The binder covers a surface where an exposed strand runs beside a helix, forming a hydrophobic patch bordered by arginines. This surface belongs to an Asp23/Gls24 family envelope stress response protein from Nocardiopsaceae, and the binder is an 85-residue miniprotein.

Target sequence: MIVVGVRSDTVPRQRMPGVRERPDGRHVRGRDPGGNTDIPGAVIGKIAARAVGEVPGARSSRSRAARTRVSGEVVLLRLRIDVDYPLPVRRVAGAVREHVKSRVERITGKQVNHIDIEISELVR

Starting binder: SEEMQKFINELFKVLKPIFLKKAKEKGLKGRVVWRIPENGNNIFGLAVFADPEDGEEDVVDYFEFNDDISLEQAEEILAEVRKLQ

All structures and outcomes here are computed, and none has been tested in the laboratory. Each mutant is compared with the parent, meaning the best design so far, and every replacement is in the binder.

Problem: What does Asp61Ser, in the binder's third strand, do?

Solution: It is predicted to leave binding about the same. Serine removes a negative charge near the target's Asp9 and only grazes its Val6 and Arg7. Binder Lys22 also loses its salt bridge to that aspartate, which may offset any relief from repulsion. The parent stays.

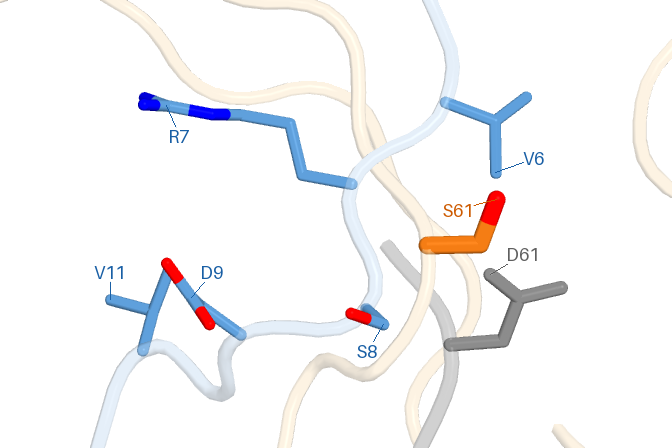
Asp61Ser, with the old side chain in gray, the new one in orange, and target residues including Val6, Arg7 and Asp9 in blue. Only one of the repeated predictions is pictured each time, with dashes for its possible hydrogen bonds; the text counts only contacts that most of the models share.

Problem: How does Trp34Arg/Val59Phe, in the first and third strands, fare?

Solution: The pair is predicted to impair binding and is dropped. In the parent, Trp34 lies against target Val89, Ile119 and Leu122, and Val59 against target Gln14. The mutant cannot be placed reliably, so its contacts are unknown. Arginine plausibly suits the hydrophobic patch poorly, but neither replacement is tested alone.

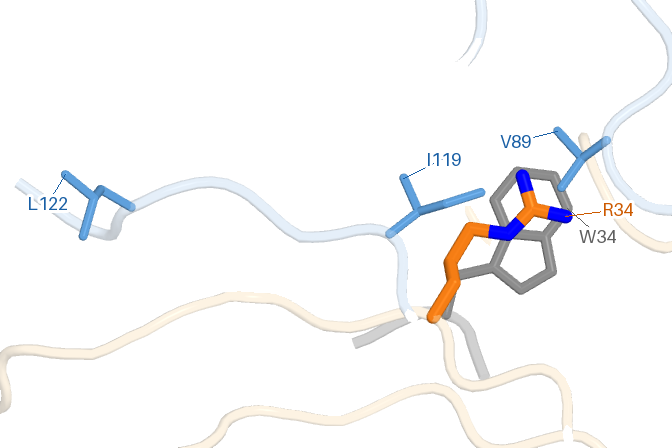
Trp34Arg, shown with target Val89, Ile119 and Leu122.

Problem: What follows from Ala50Trp/Asp68Tyr, in the second strand and a loop?

Solution: These replacements are predicted to impair binding, so the parent stands. Binder Ala50 has no lasting contact with the target, and Asp68 only brushes target Ile2. The mutant's position on the target is too uncertain to show whether either bulky ring is responsible.

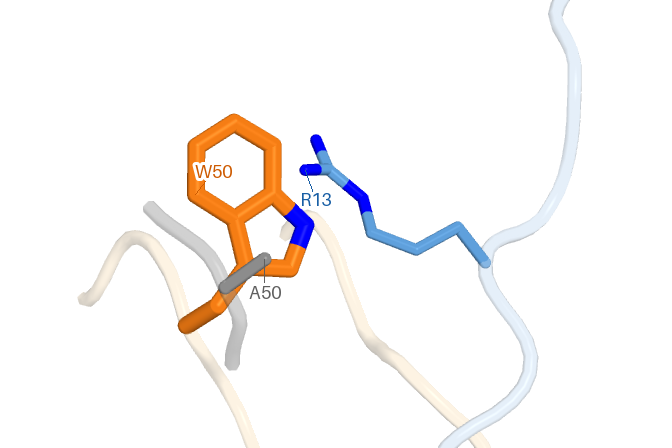
Ala50Trp, shown with target Arg13.

Problem: What is the effect of Asn9Ser, in the first helix?

Solution: It is predicted to improve binding, and this mutant becomes the parent. Asparagine rests against target Tyr85 and Leu122, whereas serine scarcely reaches Leu122. The binder settles differently, bringing its Glu2 against target Tyr85 with a backbone hydrogen bond, while its Gln5 loses a hydrogen bond to target Val89. The smaller side chain may let the helix sit more comfortably.

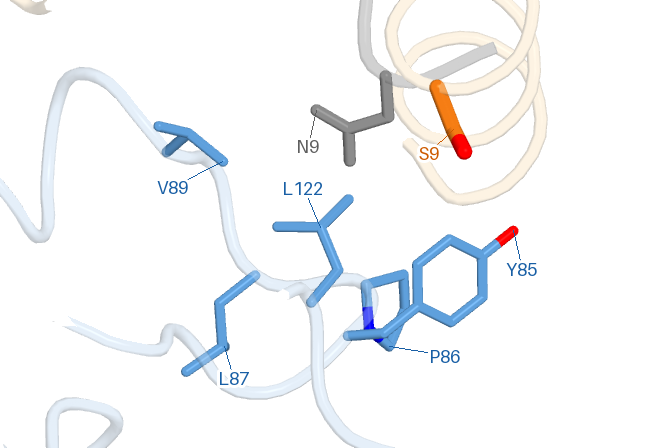
Asn9Ser, with target residues including Tyr85, Val89 and Leu122.

Problem: How does binding respond to Gln5Glu/Glu38Asp, in the first helix and a loop?

Solution: The mutant is predicted to impair binding and is set aside. Binder position 5 leaves target Tyr85, Pro86 and Leu87 for Pro88 and Arg90, gaining hydrogen bonds to the target backbone and a salt bridge with Arg90. Binder position 38 keeps its contact with target Arg97 and adds a salt bridge there. Meanwhile, binder Glu2 lets go of target Tyr85 and Pro86. The new charge pairs may not repay the lost packing, though the two replacements cannot be judged separately.

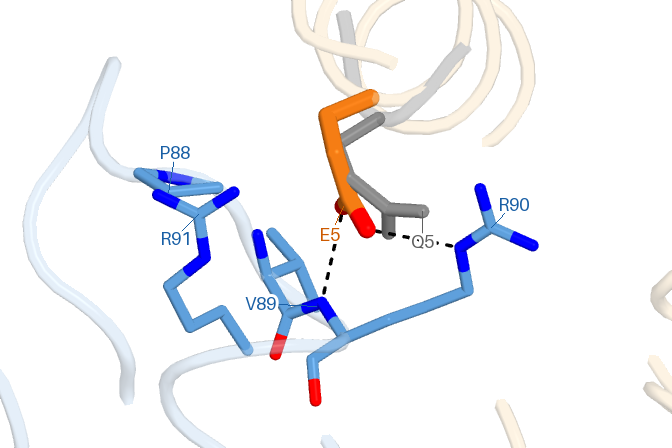
Gln5Glu near target Pro88, Val89 and Arg90, with the old binder overlaid on the new pose.

Problem: What happens with Val59Ile, in the third strand?

Solution: This replacement is predicted to impair binding and is not kept. Valine makes glancing contact with target Val11, and isoleucine has no consistent partner. Binder Gln5 also slips off target Leu87, but these small differences do not clearly explain the result.

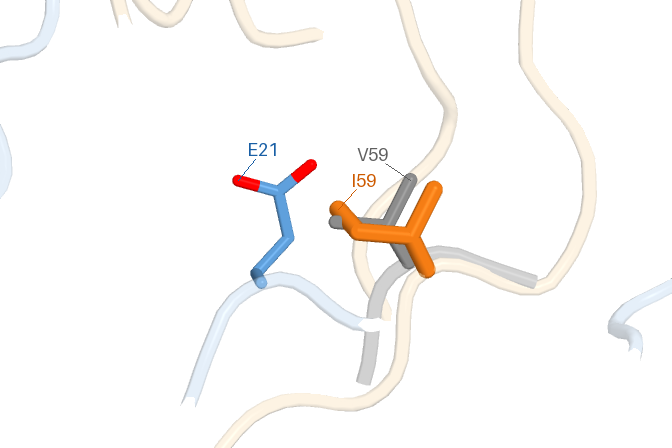
Val59Ile and target Glu21, with the old binder superimposed on the new pose.

Problem: What does Asn42His, in the second strand, do?

Solution: It is predicted to improve binding greatly and is carried forward. Asparagine has no steady partner on the target, while histidine lies against target Val89. As the binder adjusts, its Gln5 meets target Pro88 and regains the hydrogen bond to the Val89 backbone, although contacts with target Tyr85 are lost. The ring probably helps by covering more of the hydrophobic patch.

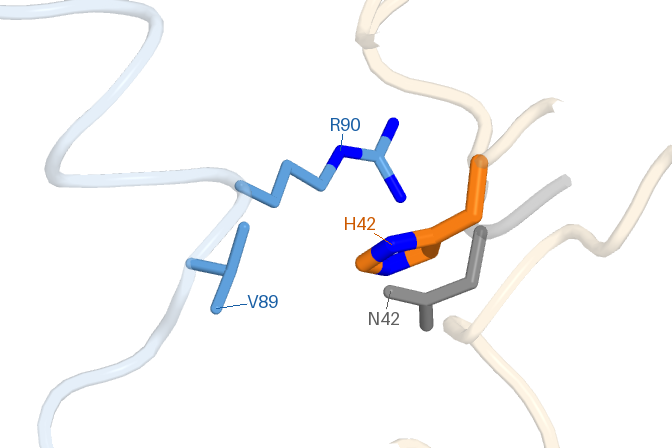
Asn42His, shown with target Val89 and Arg90.

Problem: How does Phe44Ile, in the same strand, fare?

Solution: It is predicted to impair binding severely, and the parent is retained. Neither side chain contacts the target consistently, yet the binder moves and its His42 comes away from target Val89. Phenylalanine may support the binder's own fold, holding interface residues in place from behind.

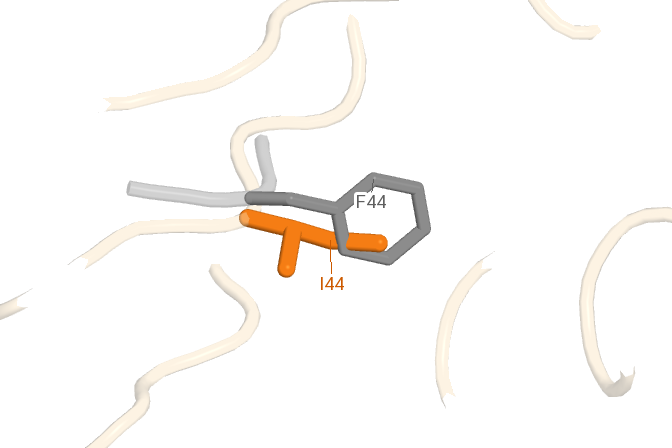
Phe44Ile, with no target residue near enough to be drawn.

Problem: What comes of Gln5Met/Phe49Glu, in the first helix and second strand?

Solution: Together they are predicted to improve binding, and both enter the parent. Methionine gives up glutamine's hydrogen bond to target Val89 and its contact with Leu87, but keeps target Pro86 and Pro88 and adds packing against Val89 and Leu122. A flexible, nonpolar side chain suits such a surface. Binder position 49 has no stable target contact in either form, but it could act through the fold, so the gain belongs to the pair.

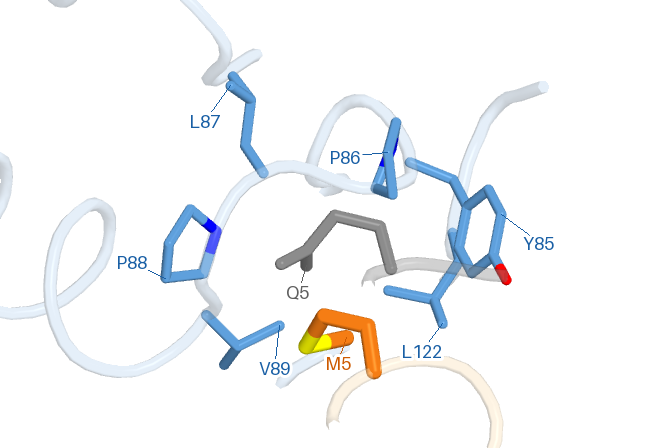
Gln5Met, with target residues including Pro86, Pro88, Val89 and Leu122.

Problem: What is the effect of Trp34Leu, in the first strand?

Solution: Leucine here is predicted to impair binding, so tryptophan stays. The backbone hydrogen bond with target Ile119 survives, as does packing against target Val89 and Ile119, but the contact with Leu122 is gone. Salt bridges from binder Arg31 to target Glu118 and from binder Arg35 to target Asp116 also break. Leucine seems too small to span the patch.

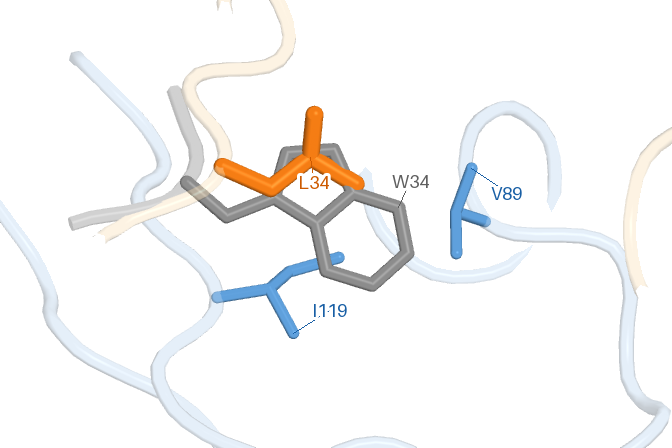
Trp34Leu beside target Val89 and Ile119, with the old binder overlaid on the new pose.

Problem: How does binding respond to Tyr62Met, in the third strand?

Solution: Predicted binding is essentially unchanged, and the parent remains. Tyrosine leans on target Val6 and Arg7, whereas methionine makes a backbone hydrogen bond with Val6. One contact may compensate for the other, or this target loop may contribute little.

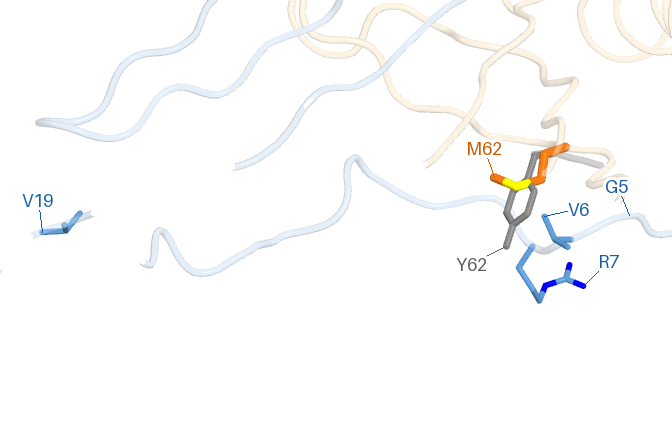
Tyr62Met, shown with target Gly5, Val6, Arg7 and Val19.

Problem: What happens with Trp34Leu/Glu57Ser, in the first and third strands?

Solution: The combination is predicted to impair binding and is discarded. Of tryptophan's partners on the target, leucine retains only Ile119. Serine removes a negative charge near target Glu118, but also sacrifices a salt bridge with target Arg78. The outcome resembles that of Trp34Leu alone, so Glu57Ser offers no evident rescue.

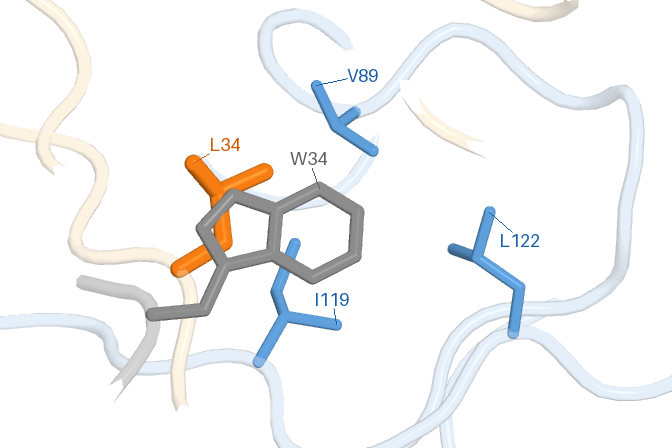
Trp34Leu, shown with target Val89, Ile119 and Leu122.

Problem: What does Pro52Asn, in a loop, do?

Solution: It is predicted to make little difference to binding and is not adopted. Neither residue keeps in contact with the target, and the loop apparently manages without proline's rigidity.

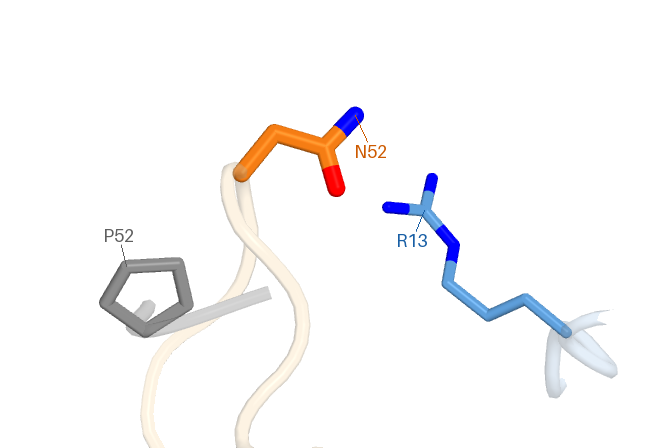
Pro52Asn and target Arg13, with the old binder superimposed on the new pose.

Problem: How does Ile36Thr, in the first strand, fare?

Solution: This mutant is predicted to impair binding sharply and is rejected. Isoleucine nestles among target Val89, Ala93 and Ile119. Threonine preserves the backbone hydrogen bonds to target Arg97 and Ile117, but of that hydrophobic cluster it reaches only Ile119. Both side chains are branched, so the loss probably reflects threonine's smaller size and polar hydroxyl.

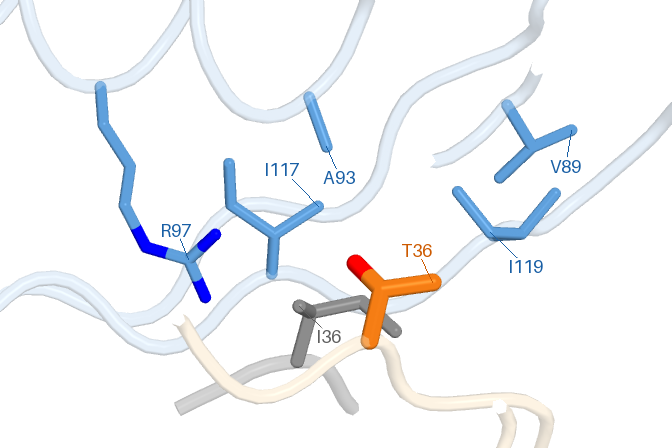
Ile36Thr, shown with target Val89, Ala93, Arg97, Ile117 and Ile119.

Problem: What follows from Trp34Asn, in the same strand?

Solution: Asparagine is predicted to impair binding greatly, and the parent stands. It keeps the backbone hydrogen bond and packing with target Ile119 but loses target Val89 and Leu122. The penalty exceeds that for leucine, suggesting that both size and hydrophobicity matter here.

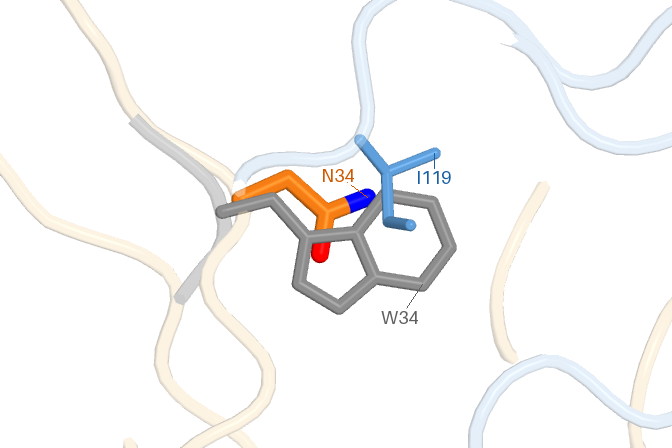
Trp34Asn beside target Ile119, with the old binder overlaid on the new pose.

Problem: What is the effect of Gly40Asp, in the loop after the first strand?

Solution: It is predicted to impair binding and is left out. Glycine's backbone forms a hydrogen bond with target Arg90. Aspartate loses that bond, resting against Arg90 instead and forming a salt bridge with target Arg97. Glycine may allow a loop shape that is worth more than the added charge pair.

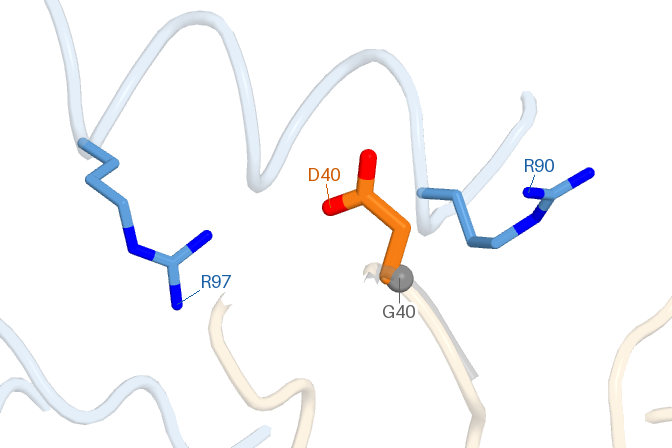
Gly40Asp near target Arg90 and Arg97, with the old binder superimposed on the new pose.

The best design overall carries Gln5Met/Asn9Ser/Asn42His/Phe49Glu and is predicted to bind far better than the starting binder.

Final sequence: SEEMMKFISELFKVLKPIFLKKAKEKGLKGRVVWRIPENGNHIFGLAVEADPEDGEEDVVDYFEFNDDISLEQAEEILAEVRKLQ

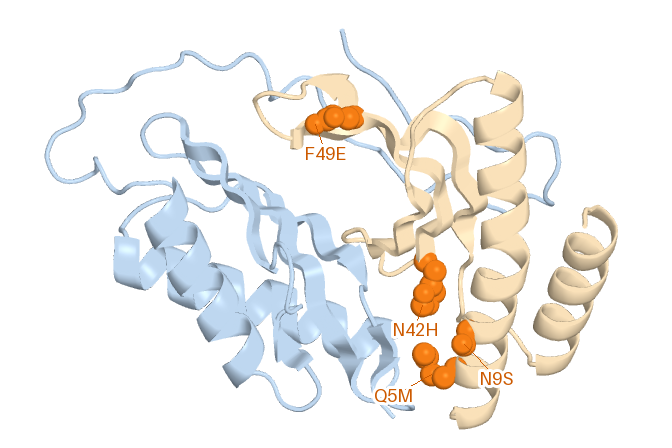
The whole final complex, with the target in pale blue, the binder in pale orange and the side chains that differ from the start as orange spheres.

The predictions favor a binder whose first strand pairs with the target backbone at Ile117 and Ile119 while covering the neighboring hydrophobic patch. That calls for a large aromatic side chain at binder position 34, spanning target Val89, Ile119 and Leu122, and a branched nonpolar one at binder position 36, reaching target Ala93. Histidine at binder position 42 adds cover over target Val89, and phenylalanine at binder position 44 appears to lend indirect support. In the first helix, the favored residues are a small serine at position 9 and methionine at position 5, the latter tested only alongside Phe49Glu.

Around the patch, the best model pairs binder Arg31 and Arg35 with the target strand's acidic residues, and binder Glu56, Glu57 and Asp67 with target arginines. Further salt bridges are no guarantee of a gain, since the mutants that add them at target Arg90 or Arg97 are predicted to bind less well. The predictions favor keeping binder Gly40 and Val59, and avoiding smaller or more polar side chains at binder positions 34 and 36, even when the backbone hydrogen bonds survive.